# Substitutions in a minibinder against ribosomal protein uL18

The target is the large ribosomal subunit protein uL18 from a Marinimicrobia bacterium.

Target sequence: MGHHKSIIKRKERRRNRSKKTSFANPKRNRLVIHRSLKHFEAQIINDFEGHTVLSSSSKGKDLRSKLKNLKSKIDLSIKVGEDLAIKAKKMKIKSVVLDRNSYPYHGRVKAFVESARKNGLNL

Starting binder sequence: QSMMERIADRLIELLKEVIDYVEGRESTDEMDIAYEKANKLLYDIEEGRYSLRTLREAIYYIRRLRRLIAQ

Every structure and every effect on binding described here is computed rather than measured.

1. The design I19L/E46D/E47S scores below the parent sequence, here the starting binder. The original residues, I19 in helix 1 and E46 and E47 in helix 2, only graze target H106, P104 and R100, respectively. The variant cannot be placed reliably on the target, and these light contacts do not explain why.

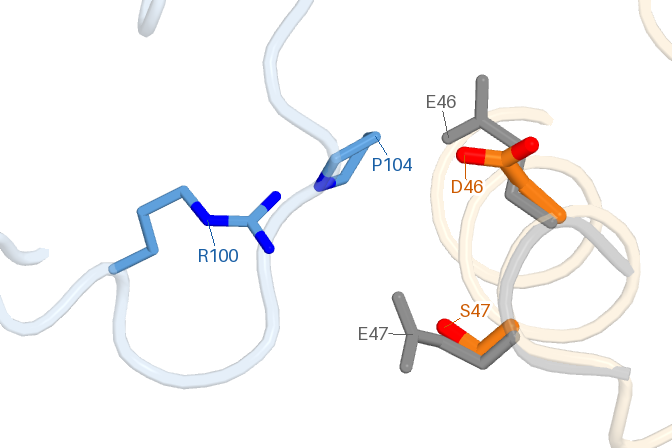
E47S and E46D laid onto the parent's pose near target R100 and P104, with old side chains gray, new ones orange and target residues blue. Only one of the repeated predictions is pictured each time, with dashes for its possible hydrogen bonds; only those that persist from model to model count as bonds in the text.

2. K16L/R25S/E26K is predicted to weaken binding. Binder K16 in helix 1 rests against target H106, while loop residues R25 and E26 skim target K71. No dependable complex emerges. A lysine at position 26 might repel target K71, but its effect cannot be separated from the others.

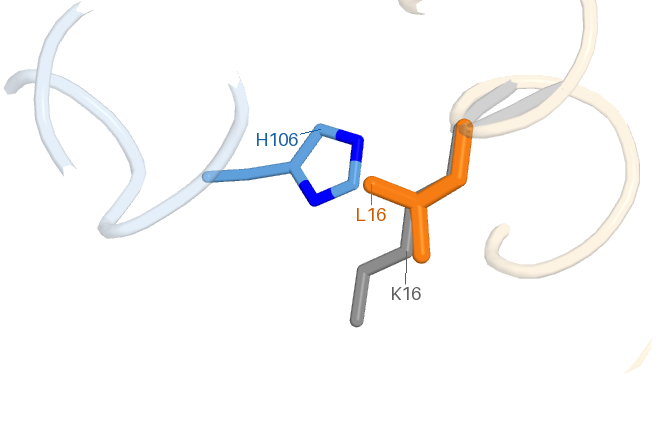
K16L laid onto the parent's pose beside target H106.

3. With V22I/Y35D/E46G, the design scores far below the parent sequence. Of the three binder residues, only Y35 in helix 2 has a substantial contact, lying against target K73. Glycine tends to destabilize helices, so E46G may contribute, but the variant's placement is uncertain and no substitution is tested alone here.

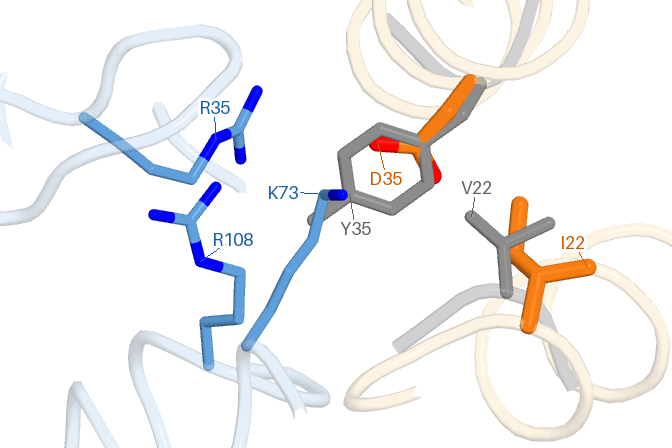
Y35D and V22I on the parent's pose, with target R35, K73 and R108.

4. G24R/M31Q/E36D scores above the parent sequence and replaces it. In helix 1, R24 keeps the glycine's faint contact with target S72 and also brushes target I74. Binder position 31 has no persistent target contact before or after. In helix 2, the shorter D36 still rests on target L37 but lacks the salt bridge that E36 makes with target R35. These contacts do not explain the gain, so the credit belongs to the set.

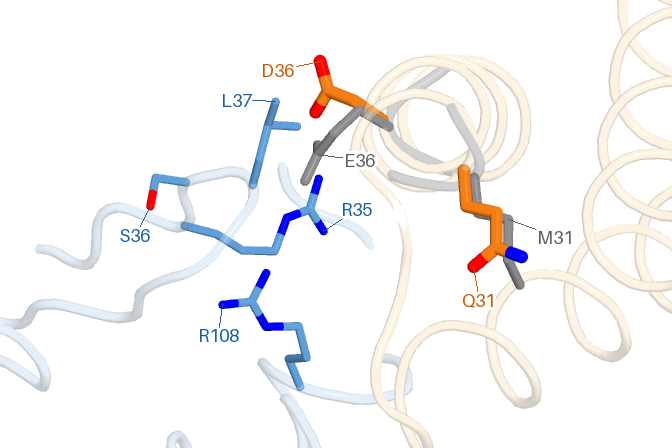
E36D and M31Q, with target R35, S36, L37 and R108.

5. E23W/R24H/S27Q is predicted to weaken binding greatly, and its docking is unresolved. In the parent, E23 of helix 1 forms backbone-to-backbone hydrogen bonds with target K73 and I74 and a hydrogen bond to the backbone of target R108, while nestling against all three and G107. A bulky tryptophan may not fit there. The design also alters binder R24 and replaces S27, which hydrogen-bonds to target K73, so the cause may be shared.

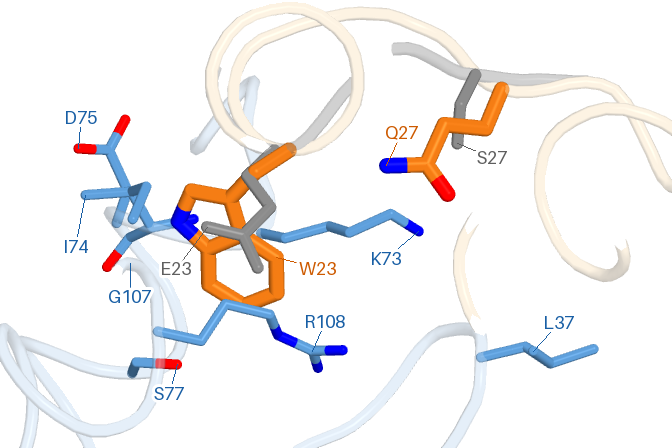
E23W and S27Q on the parent's pose, with target residues including K73, I74, G107 and R108.

6. S27D alone scores far below the parent sequence. The binder's loop serine hydrogen-bonds to target K73, and aspartate could in principle pair with that lysine, yet no reliable complex results. The loop may need a small, neutral side chain. A nearby opposite charge does not guarantee a useful salt bridge.

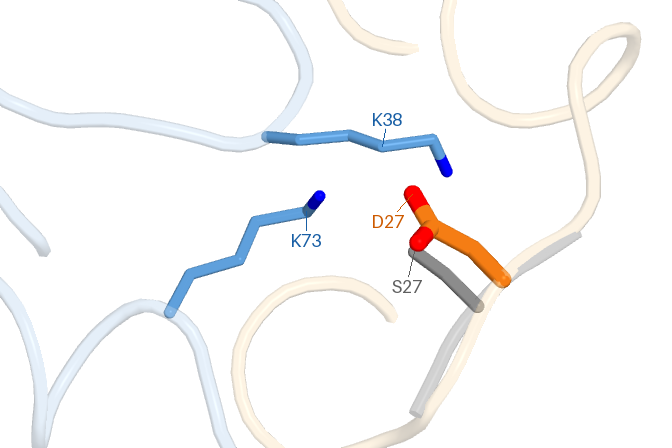
S27D on the parent's pose, near target K38 and K73.

7. The single substitution E23Y is predicted to weaken binding sharply. Glutamate fits closely among target K73, I74, G107 and R108, whereas the tyrosine variant finds no convincing placement. This isolates binder position 23 and suggests that its snug, positively charged surroundings suit a flexible acid better than an aromatic ring.

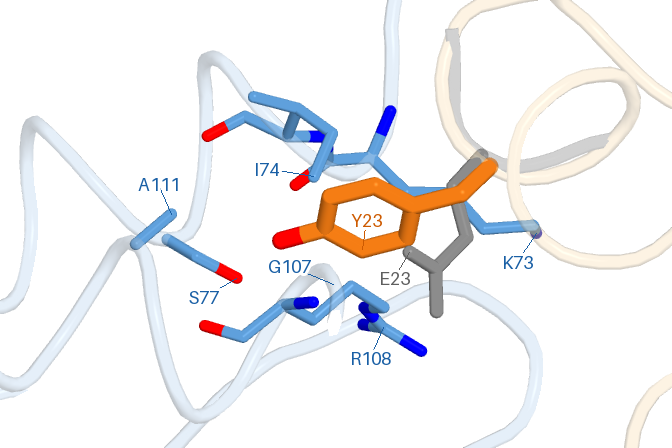
E23Y on the parent's pose, with target residues including K73, I74, G107 and R108.

8. D20N/V22N/D32L scores far below the parent sequence, with no trustworthy bound arrangement. In the parent, D20 hydrogen-bonds to target H106 and V22 grazes target K73. Binder D32, in helix 2, leans on target L37 and forms salt bridges with target K38 and K73. Leucine can form neither bridge, a plausible cause, although the two helix 1 substitutions may also matter.

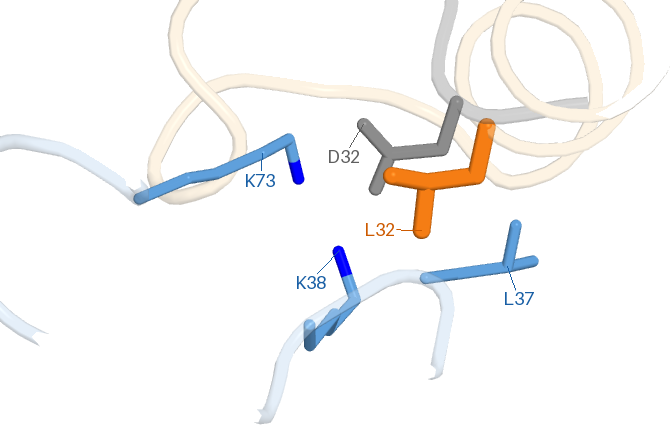
D32L on the parent's pose, with target L37, K38 and K73.

9. V22Y is predicted to weaken binding. The helix 1 valine scarcely reaches target K73, so there is little contact to lose, yet the variant's position on the target becomes uncertain. The large ring may crowd the interface or disturb the binder's own packing.

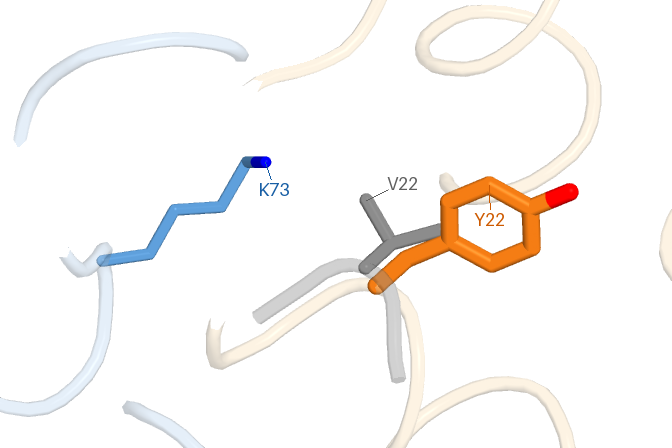
V22Y beside target K73.

10. The combination V22L/S27W/N39E scores far below the parent sequence and yields no clear binding mode. Besides enlarging residue 22, it removes the serine that hydrogen-bonds to target K73 and replaces helix 2 residue N39, which lies against target R35. Any attraction between the new glutamate and that arginine appears insufficient. Tryptophan in the loop is a reasonable suspect given design 6, but it is not isolated.

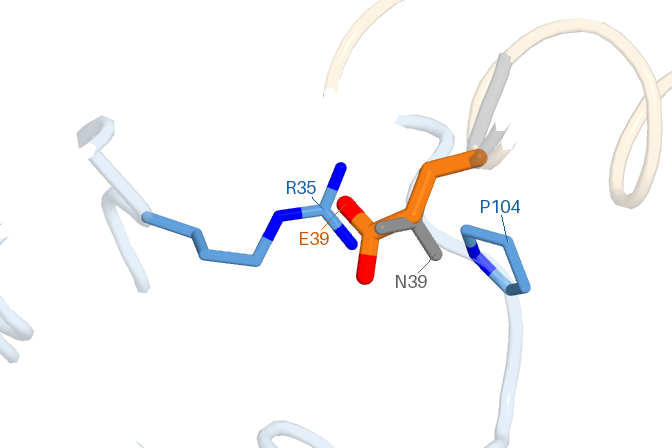
N39E on the parent's pose, with target R35 and P104.

11. Y35D by itself is predicted to strengthen binding greatly, and this design becomes the parent sequence. Where the helix 2 tyrosine lies against target K73, aspartate forms a salt bridge with it. Binder E23 gives up its packing against that lysine and gains a salt bridge with target R35, while binder I19 settles onto target H106 and binder N39 onto target P104. A small acid probably both complements this basic patch and lets the helices seat better. The same substitution appears in design 3, with different companions and a different parent, so a poorly scoring combination can hide a useful change.

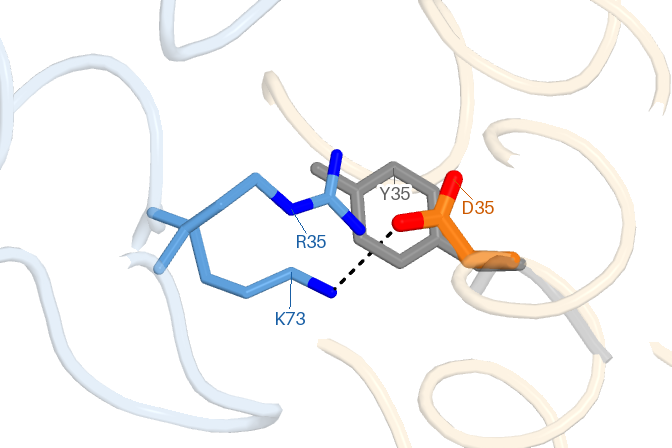
Y35D with target R35 and K73, the old binder laid onto the new pose.

12. E23D/D36S/E47D scores below the new parent sequence. Binder D23 keeps the backbone hydrogen bonds with target K73 and I74 but loses the salt bridge to target R35 and the hydrogen bond to target R108, probably because it is one methylene shorter. Binder D36 also pairs with target R35 in this parent and rests on target L37, whereas serine only grazes both. Binder D47 preserves the glutamate's salt bridge with target R14. Elsewhere, target K73 regains a hydrogen bond with binder S27 but loses its bridge to binder D35. The thinner network of charge pairs likely explains the decline.

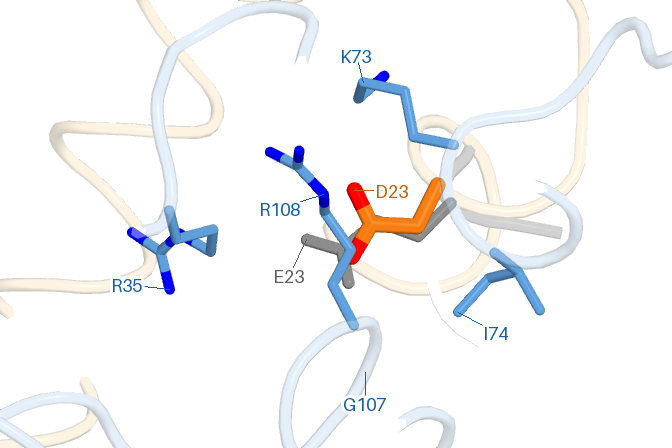
E23D with target R35, K73, I74, G107 and R108.

13. For R24I/R25K/N39K, binding is predicted to weaken greatly. In the parent, R24 lies against target I74, R25 skims target K71 and S72, and N39 hydrogen-bonds to target R35 while touching target P104. The variant cannot be docked with confidence. Lysine at position 39 would put a positive charge beside the target's arginine, though that repulsion is only one possible cause.

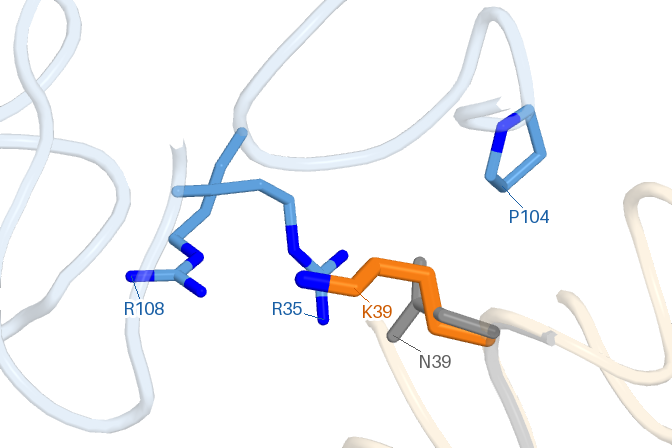
N39K on the parent's pose, with target R35, P104 and R108.

14. E23R/R49A/S51F scores far below the parent sequence, leaving the complex poorly defined. Binder loop residues R49 and S51 have no lasting target contacts, so suspicion falls on E23R, which reverses the charge that pairs with target R35. Effects of the loop substitutions on the binder's fold cannot be excluded.

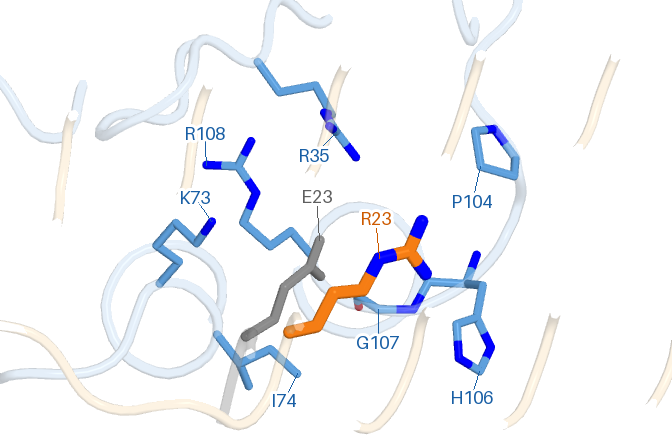
E23R on the parent's pose, with target residues including R35, K73, I74 and R108.

15. I19A/D32E/E46Y is predicted to weaken binding severely. Alanine trims the side chain that rests on target H106, glutamate lengthens the acid bridging target K38 and K73, and tyrosine adds bulk near target P104. Each could spoil the fit, and without a reliable structure their effects cannot be told apart.

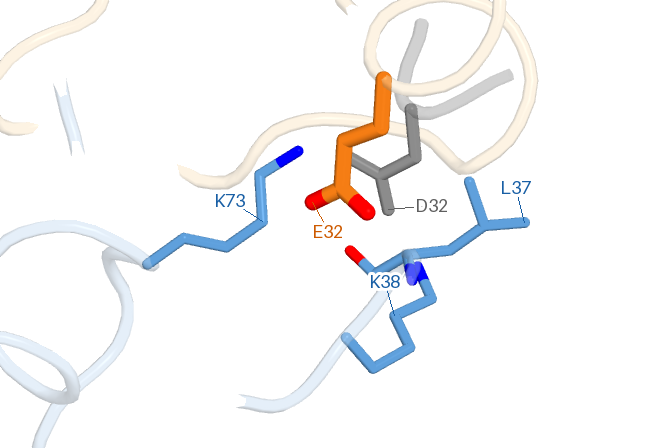
D32E on the parent's pose, with target L37, K38 and K73.

16. V22I scores about level with the parent sequence, which is retained. Isoleucine, like valine, only brushes target K73, so this helix 1 position seems to tolerate a similar branched side chain without benefiting. Together with design 11, this points toward E46G or the sequence context as the trouble in design 3.

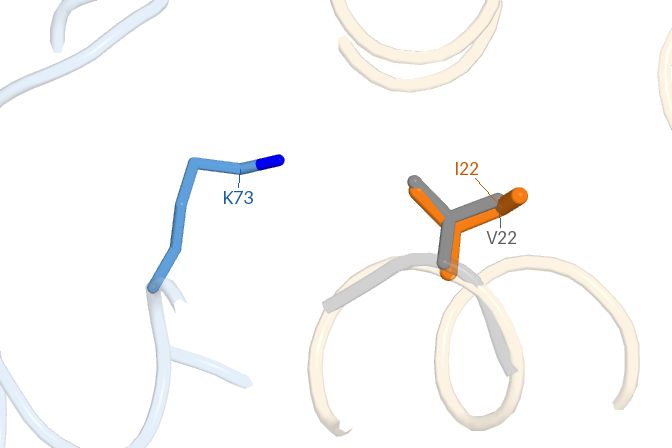
V22I beside target K73.

The best overall is design 11, which carries G24R/M31Q/Y35D/E36D, scores far above the starting binder and has a confidently predicted interface.

Final binder sequence: QSMMERIADRLIELLKEVIDYVERRESTDEQDIADDKANKLLYDIEEGRYSLRTLREAIYYIRRLRRLIAQ

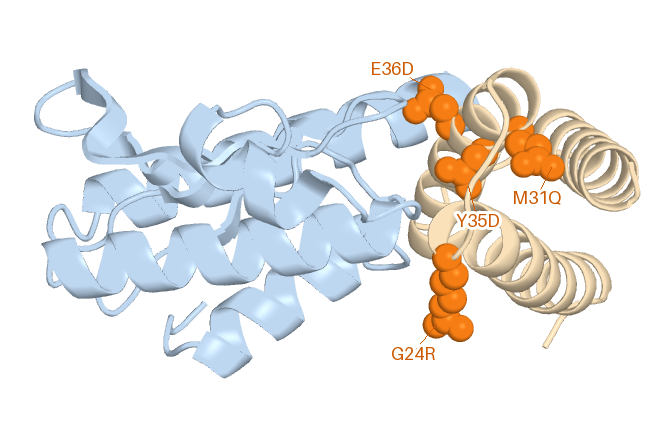
The whole final complex, with the target pale blue, the binder pale orange and the side chains of G24R/M31Q/Y35D/E36D as orange spheres.

The predictions favor a binder that presents well-placed acids to the target's basic surface. Binder position 23 favors glutamate, which reaches target R35 while its backbone pairs with target K73 and I74. In helix 2, aspartates at 32, 35 and 36 collectively engage target K38, K73 and R35, with the clearest evidence for position 35. Binder D29 adds a bridge to target K38, and either acid at 47 pairs with target R14.

Around these charges, the best model has binder K16, I19, D20 and L42 against target H106, binder Y43 against target S102, Y103 and P104, and binder R24 against target I74, though none is tested singly. The predictions also favor keeping serine at binder position 27, valine or isoleucine at 22 and, less certainly, asparagine at 39. They disfavor tyrosine at 22 or 23 and aspartate at 27. On the weaker evidence of combined substitutions, they also argue against shortening E23, replacing D32, or placing a positive charge at 23 or 39.